Minibinder design against a Segniliparus TetR family regulator

The target is a TetR family transcriptional regulator from Segniliparus: MTTALVSQNQPDQQHQPGLRERKRTACAAQIHEAAIRLVAEHGYEAVTIAQIAETAAVSPKTVFNYWGSKDGAILGVGETGPDSAWSQAYLAPENTDHFGPIIDLLATRSAGQRQEHARLMLRVFQEQPRLVGLRLAHAAETAEAFAALCAAKLGQLRPDHDAQKLAQEARLIVSIALAVARHAWQEWARDEDGRPLETHLATSLELHQKLCNDMISANGGKQ

The starting minibinder is: MSVEFLIRFLTVFFRIYNSYKDKVKELEKTATSEEDKKKLRRFKRIYSFLKAIYLDIVFQTFI

In silico complex, binder last:
Amino acid sequence: MTTALVSQNQPDQQHQPGLRERKRTACAAQIHEAAIRLVAEHGYEAVTIAQIAETAAVSPKTVFNYWGSKDGAILGVGETGPDSAWSQAYLAPENTDHFGPIIDLLATRSAGQRQEHARLMLRVFQEQPRLVGLRLAHAAETAEAFAALCAAKLGQLRPDHDAQKLAQEARLIVSIALAVARHAWQEWARDEDGRPLETHLATSLELHQKLCNDMISANGGKQ
Amino acid sequence: MSVEFLIRFLTVFFRIYNSYKDKVKELEKTATSEEDKKKLRRFKRIYSFLKAIYLDIVFQTFI
């Protein structure tokens, strides 16, 4: 069976951020968490940049520098699409796997997410359709960026195949990866044992692989 | 689809969803006749359907 491997034993960690980058990421996350908590407690309209800054123990200029606006701080999303370093590694000739690296990236982005933060996000966004729309548009742009990269990778792996059909396949592949991640998120949200999100992602991927194997067996191949 | 169109669509959907949420809450307090109880069951079904759609949309933003 060819596994699109989501493996904890990936031998290469060349894309880990340095200490200063990790501190900037932590500060951005602290500001975002303050914004979400304040909006969950007081409502969207009552919360100001100054209050977010005070709660996060930073200046209002720092809030603007990290997130650009109140909406940005509440949205908590960074740049659209995968970053340049990840994209270069994904498209490098050494990578022959169009699916596994996408799942690995989703697992990395899931690491350390807390259930309490997720519940606050749901409460805030359920009452703010404008913010839901902005975040969904960001998610759609991200999915399109991943699909374009996946199509390019498939073109490298299958240079004699029709490009339009490979692009169609890439969109399906990305849709499946996101559905697996969404299923993991929903199972994690229900999990009273507090298992981390990355564990749920691994479980959901394993279930997906099992279901695919079951369908292959049912469709005519004894293996 | 433009971001502005998507936001307008979601805002209208959210308003409709909350309208049915409020209708269910009011009928739960006031329904006494069999006709009222039948209306309450219908509004609960509509509310549940709209809620499932809206929450699925919200969930799509978190991965």
């Amino acid at each position: 069976m060819t596994t699109a491997l989501v493996s904890q034993n990936q031998p290469d960690q060349q894309h880990q951020p340095g200490l200063r980058e990790r501190k900037r990421t932590a500060c951005a996350a602290q500001i975002h968490e303050a914004a979400i908590r304040l909006v969950a407690e007081h409502g969207y309209e009552a919360v100001t940049i100054a209050q977010i800054a005070e709660t996060a123990a930073v200046s209002p200029k720092t809030v603007f520098n990290y997130w650009g606006s109140k909406d940005g701080a509440i949205l908590g999303v960074g740049e659209t699409g995968p970053d340049s370093a990840w994209s270069q590694a994904y498209l490098a000739p050494e990578n022959t796997d169009h699916f596994g690296p996408i799942i690995d990236l989703l697992a990395t982005r899931s690491a350390g997410q807390r259930q309490e933060h997720a519940r606050l996000m749901l409460r805030v966004f359920q009452e703010q359709p404008r913010l839901v729309g902005l975040r969904l548009a960001h998610a759609a742009e991200t999915a399109e960026a991943f699909a374009a990269l996946c199509a390019a990778k498939l073109g490298q792996l299958r240079p004699d195949h029709d490009a339009q059909k490979l692009a169609q396949e890439a969109r399906l592949i990305v849709s499946i990866a996101l559905a697996v991640a969404r299923h993991a998120w929903q199972e994690w949200a229900r999990d009273e044992d507090g298992r981390p999100l990355e564990t749920h992602l691994a479980t959901s991927l394993e279930l997906h692989q099992k279901l695919c194997n079951d369908m292959i067996s049912a469709n005519g191949g004894k293996q | 689809m433009s971001v502005e169109f998507l936001i307008r669509f979601l805002t209208v959907f959210f308003r409709i969803y909350n309208s049915y949420k409020d209708k269910v809450k009011e009928l739960e307090k006031t329904a006494t006749s069999e006709e009222d109880k039948k209306k309450l069951r219908r509004f609960k079904r509509i509310y549940s359907f709209l809620k499932a759609i809206y929450l699925d949309i919200v969930f799509q933003t978190f991965i």

All structures and outcomes here are computational, with a prediction rather than an assay behind each verdict.

Modeling suggests that, upon V58M, the binder retains about the same affinity for the target. V58, in the binder's second helix, rests on target V132, and the longer methionine also reaches target L122 and F125. Elsewhere, binder D56 gains a salt bridge to target R182, while binder Y54 and L55 stop packing against target Q126. Gains and losses seem to cancel, and the starting design remains the incumbent, the best design so far.

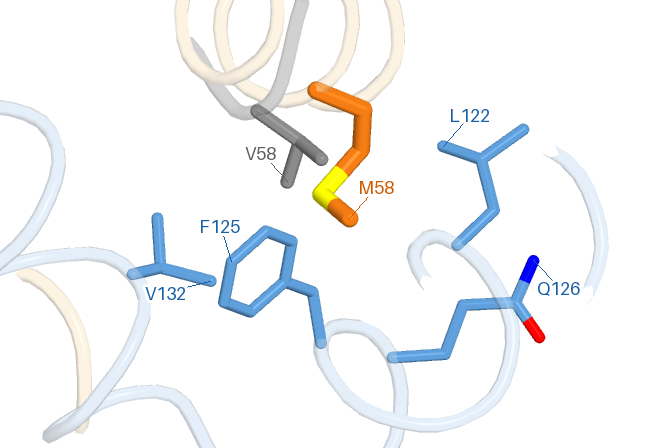
V58M near target L122, F125, Q126 and V132, with the old side chain gray, the new one orange and target residues blue. These views use one predicted model apiece and draw its polar contacts as dashes; the text counts only contacts that most of the models share.

Q60F/T61E is likely, relative to the incumbent, very detrimental to binding the target. In the second helix, Q60 lies against target R182, while T61 sits among target V132, R135 and L136 and hydrogen bonds to R135 through its backbone. The mutant cannot be placed reliably on the target. A charged glutamate may be costly beside valine and leucine, but its effect cannot be separated from that of the phenylalanine.

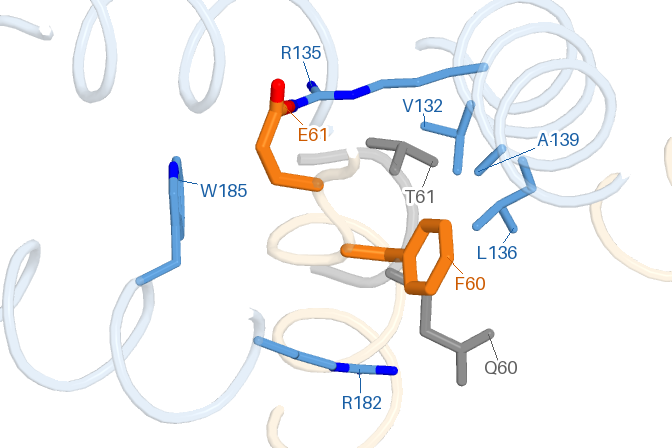
Q60F/T61E with target V132, R135, L136 and R182.

What is modeled in this case is Q60D, and it appears to impair binding severely. Aspartate is shorter than the glutamine that leans on target R182, but its charge would seem to suit an arginine. No dependable bound structure emerges, and the old contacts do not explain the loss.

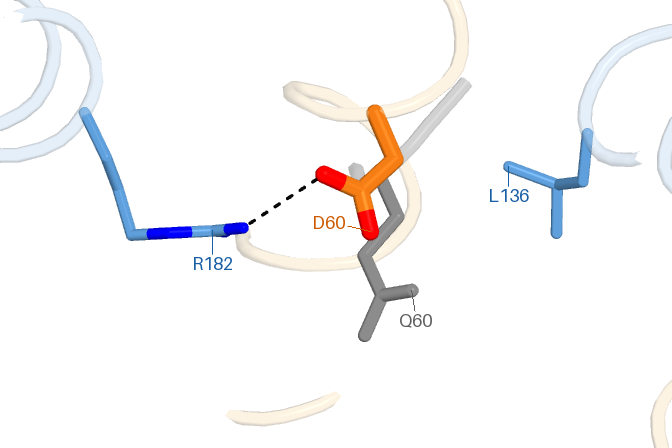
Q60D beside target L136 and R182.

In terms of predicted binding, L6M/I7V is a large step backward from the incumbent. These first-helix residues both cover target G133, with L6 extending to target L136 and I7 to target R130 and L134. Glycine lets a neighboring helix approach closely, so a more flexible methionine and a shorter valine may spoil a snug fit, although the mutant's own contacts are uncertain.

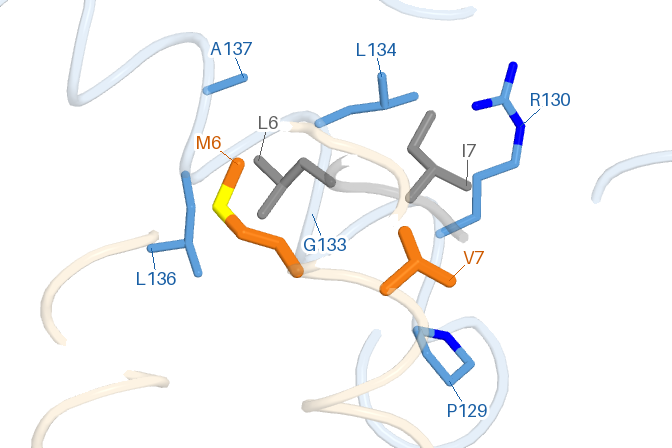
L6M/I7V with target R130, G133, L134 and L136.

With T61A/F62S, the binder may well bind the target more avidly. Near the end of the second helix, A61 keeps threonine's packing against target V132, R135 and L136 and adds F125. F62 had spread across target M121, L122, F125, R135 and W185, whereas serine retains only L122. The backbone hydrogen bond to target R135 passes from binder position 61 to I63, and binder D56 forms a salt bridge with target R182. Smaller side chains may let the helix end settle differently, though neither replacement can be credited alone. This mutant becomes the incumbent.

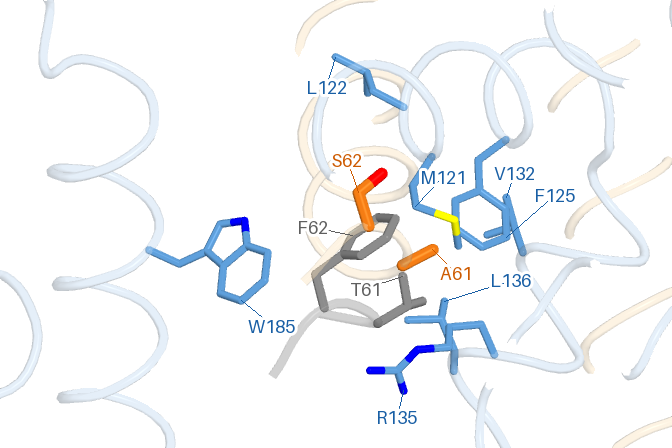
T61A/F62S among target L122, F125, V132, R135, L136 and W185.

Modeling suggests that, upon F14L/I63Y, the binder loses much of its affinity. F14 in the first helix covers target P129, and the terminal I63 lies against target R182 and W185 while bonding to R135. The mutant has no well-defined placement. Losing an aromatic ring against proline could be responsible, as could fitting a bulky tyrosine at the tail.

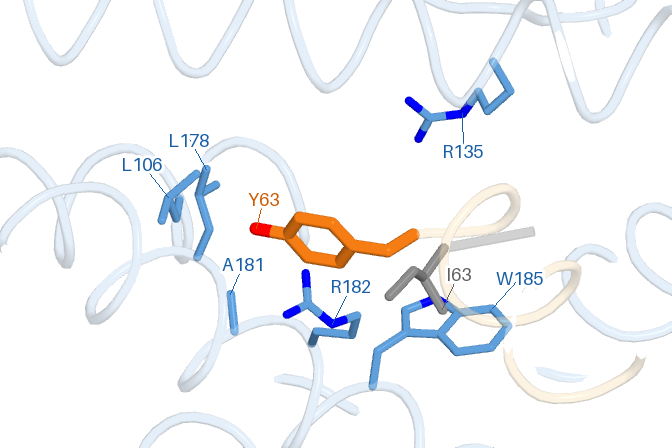
I63Y with target R135, A181, R182 and W185.

T11I is likely, relative to the incumbent, beneficial for binding the target. T11 in the first helix only grazes target P129, whereas isoleucine packs against it. The replacement keeps threonine's branched shape but trades its hydroxyl for more hydrocarbon, which probably suits the nonpolar proline ring. Farther away, binder F59 gains contact with target R182, and binder I63 packs and forms a backbone hydrogen bond with target M1. T11I is carried forward.

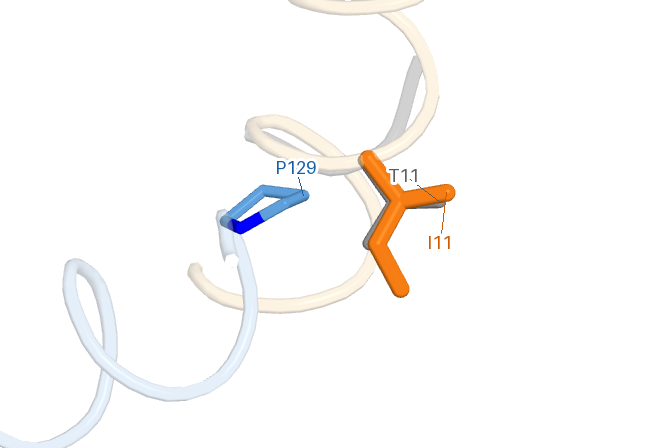
T11I beside target P129.

The mutant modeled here is I7W/S62W, and it appears to weaken binding greatly. Binder I7 fits against target R130, G133 and L134, while S62 now only brushes target M1, L122, F125 and W185. Where the tryptophans would sit is unresolved. Crowding is plausible, particularly at position 7, since position 62 has already accommodated a phenylalanine.

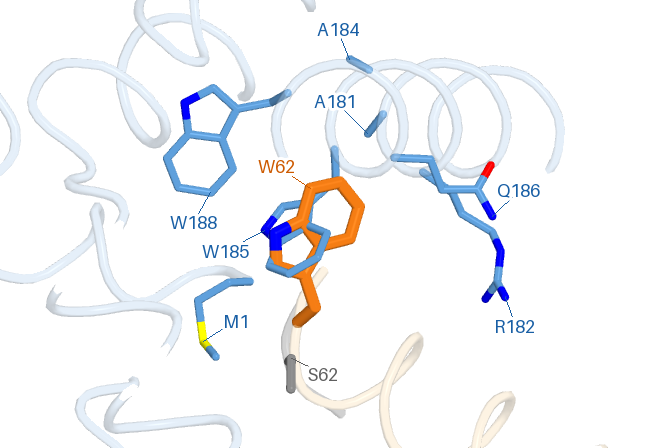
S62W laid onto the earlier design's pose, with target M1, R182, W185 and W188.

In terms of predicted binding, V58M on the current incumbent is a step backward. Binder V58 by now touches target L122, F125 and Q126, and methionine reaches nothing new. Meanwhile, binder Y54 loses both its packing and its hydrogen bond with target Q126, and binder A61 leaves target V132. The same replacement was neutral in the starting design, so the extra length seems to be tolerated only when new contacts offset the disturbance.

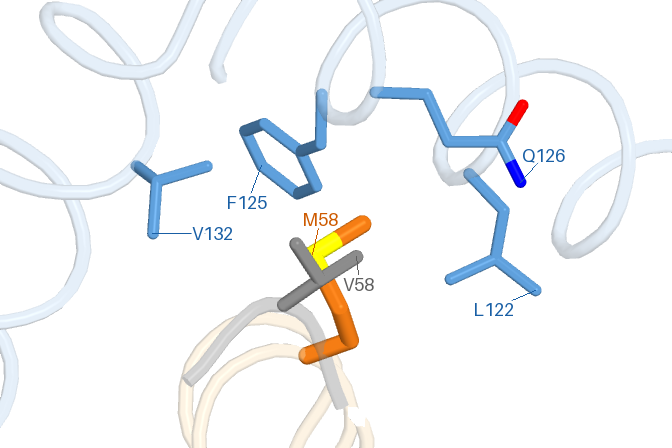
V58M with target L122, F125, Q126 and V132.

With F14L/S62N, the binder may well bind the target far less avidly. Leucine removes the aromatic ring from target P129, and asparagine puts a larger polar group near target L122 and F125. No trustworthy complex is predicted. Both mutants containing F14L fare badly, which casts suspicion on that replacement without isolating it.

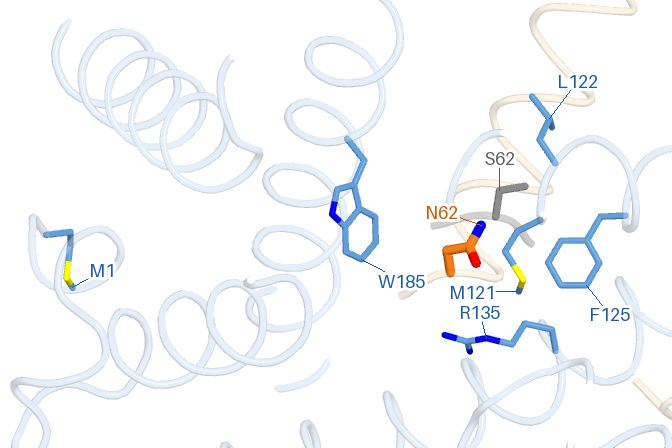
S62N near target M1, L122, F125 and W185.

Modeling suggests that, upon L6F/L10R, the binder's affinity falls sharply. In the incumbent's first helix, L6 meets target G133 and L10 meets target V132. The mutant's position is uncertain, but a rigid ring over the glycine and a charge against the valine could each disrupt this close, nonpolar fit.

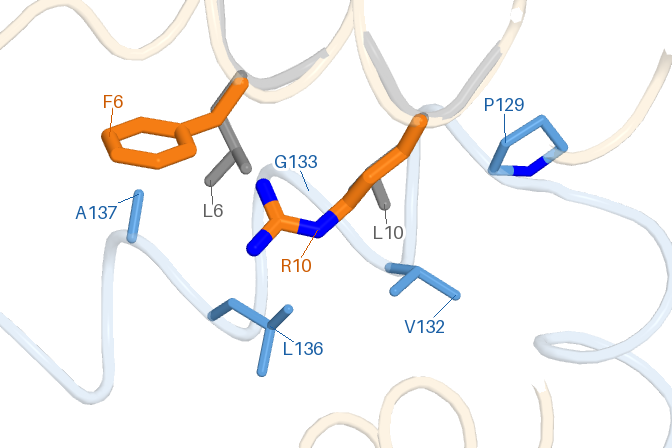
L6F/L10R laid onto the earlier design's pose, with target P129, V132, G133 and L136.

I11L/S62T is likely, relative to the incumbent, highly detrimental to binding. Leucine shifts the branch point of the side chain on target P129, and threonine adds a methyl group near target L122 and F125. Both replacements are conservative, yet no credible bound arrangement results. The incumbent's contacts do not account for so large a loss.

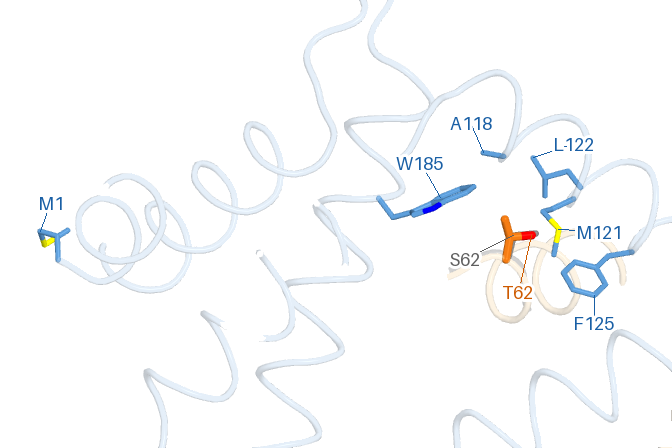
S62T near target M121, L122, F125 and W185.

What is modeled in this case is V3D, and it appears to impair binding heavily. V3, at the start of the first helix, rests on target A137. The mutant cannot be positioned with confidence, but an alanine methyl group offers a carboxylate nothing in exchange for lost water, so this site probably favors a nonpolar partner.

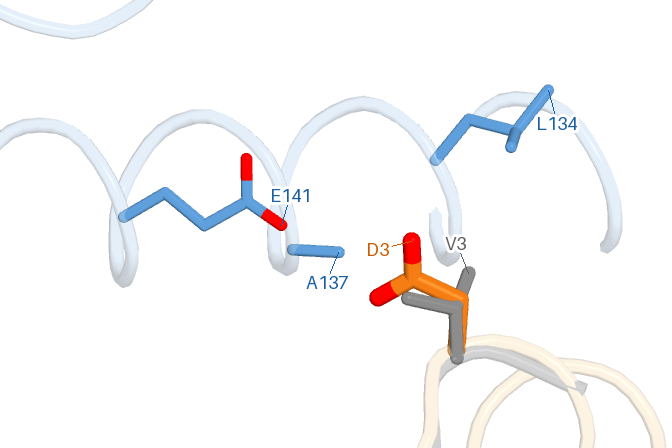
V3D laid onto the earlier design's pose, with target L134, A137 and E141.

In terms of predicted binding, N18K/L55A is an improvement over the incumbent. N18 in the first helix has no lasting contact with the target, but the longer, positively charged lysine forms a salt bridge with target E127 and a hydrogen bond to the backbone of target Q126. Binder S62 also settles against target F125. Position 55 in the second helix makes no steady contact before or after, so the lysine is the likelier cause, though it is not tested alone. Both replacements are carried forward.

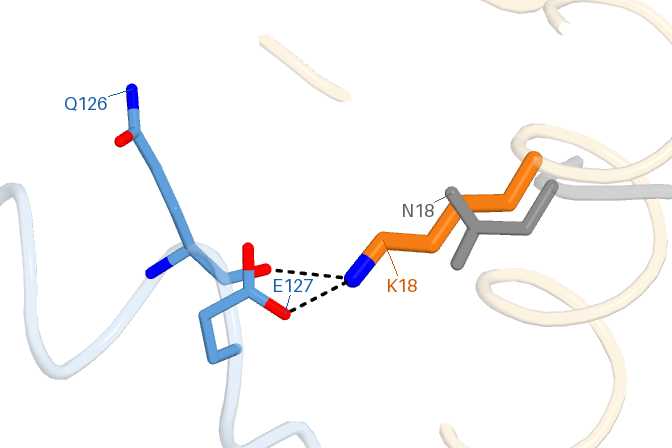
N18K beside target Q126 and E127.

With V3P/S62P, the binder may well bind the target much more weakly. The replacements remove the valine on target A137 and the serine on target F125, and they leave the bound structure in doubt. Proline restricts the backbone and lacks an amide hydrogen, so it may distort either helix end as well as alter the packing.

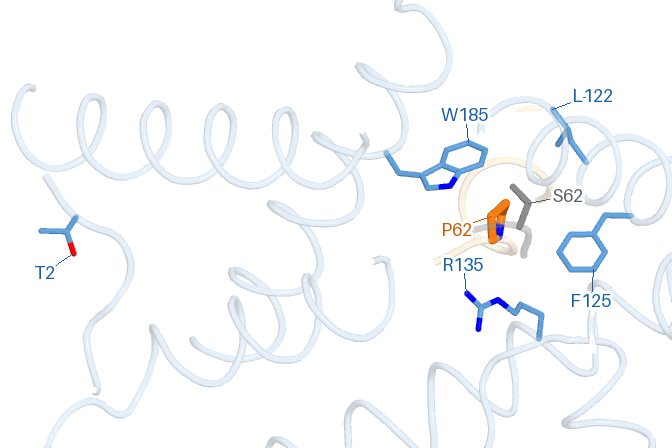
S62P with target L122, F125, R135 and W185.

Modeling suggests that, upon L10S/I63L, the binder loses a great deal of affinity. Binder L10 spans target P129 and V132, and I63 lies along target R182 and W185. No reliable new contacts can be read, but a small, polar serine would probably leave the nonpolar patch beneath L10 uncovered. The change at the tail may also contribute.

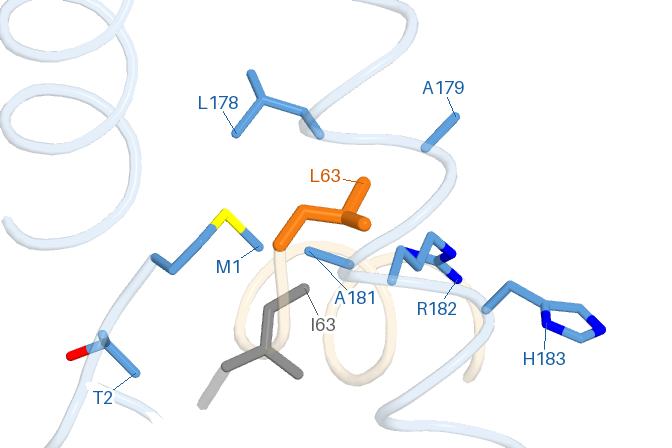
I63L laid onto the earlier design's pose, with target M1, T2, A181 and R182.

Q60D/I63L is likely, relative to the incumbent, detrimental to binding the target. Binder Q60 packs against target L136 and hydrogen bonds to R182, and aspartate exchanges both for a salt bridge to R182. Binder L63 stays on target R182 and W185 and gains target M1 and a backbone hydrogen bond with T2, but loses the bond to R135. Binder S62 also leaves target F125. The new contacts apparently do not repay those lost, although the predicted penalty is milder than for Q60D alone in the starting design.

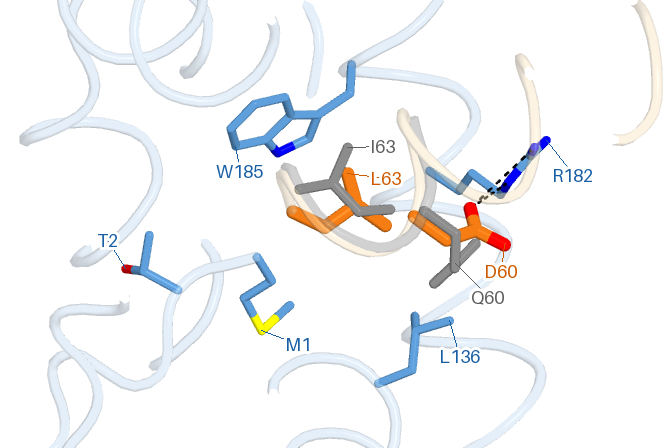
Q60D/I63L with target M1, T2, L136, R182 and W185.

The best design overall carries T11I/N18K/L55A/T61A/F62S, has a confidently modeled interface and is predicted to bind far better than the start: MSVEFLIRFLIVFFRIYKSYKDKVKELEKTATSEEDKKKLRRFKRIYSFLKAIYADIVFQASI

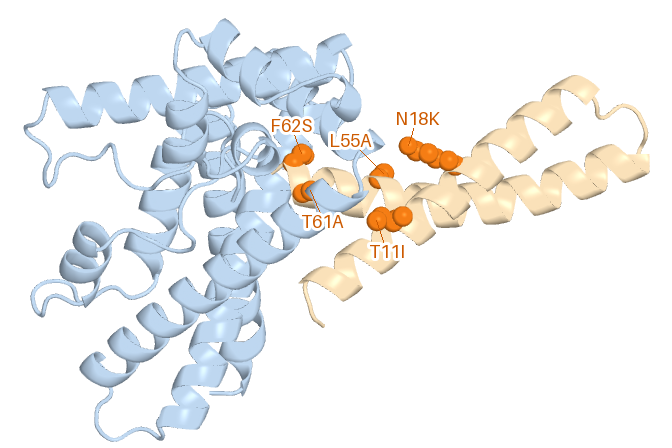
The final complex, with the target pale blue, the binder pale orange and side chains that differ from the start as orange spheres.

The predictions favor a binder whose first helix lays a close-fitting nonpolar face, made of V3, L6, I7, L10, I11 and F14, along the target from P129 to A137. Isoleucine at position 11, against target P129, is the only gain traced to a single replacement. At the edge of this face, a lysine at binder position 18 appears well suited to target E127 and the backbone of Q126.

On the second helix and tail, the favored design keeps Y54 on target Q126, a compact V58 on target L122 and F125, and hydrophobic F59 and I63 on target R182 and W185, with the I63 backbone bonded to target R135. Acidic D56 and neutral Q60 are the binder's polar partners for target R182, and the small pair A61 and S62 is preferred to threonine and phenylalanine.

The predictions disfavor aspartate at binder positions 3 and 60, and methionine at 58 brings no benefit. Evidence from paired replacements, which is less certain, also argues against polar residues at 10, glutamate at 61, leucine at 14, proline at the helix ends, and reshaping the side chains at 6, 7, 11, 62 or 63, even conservatively.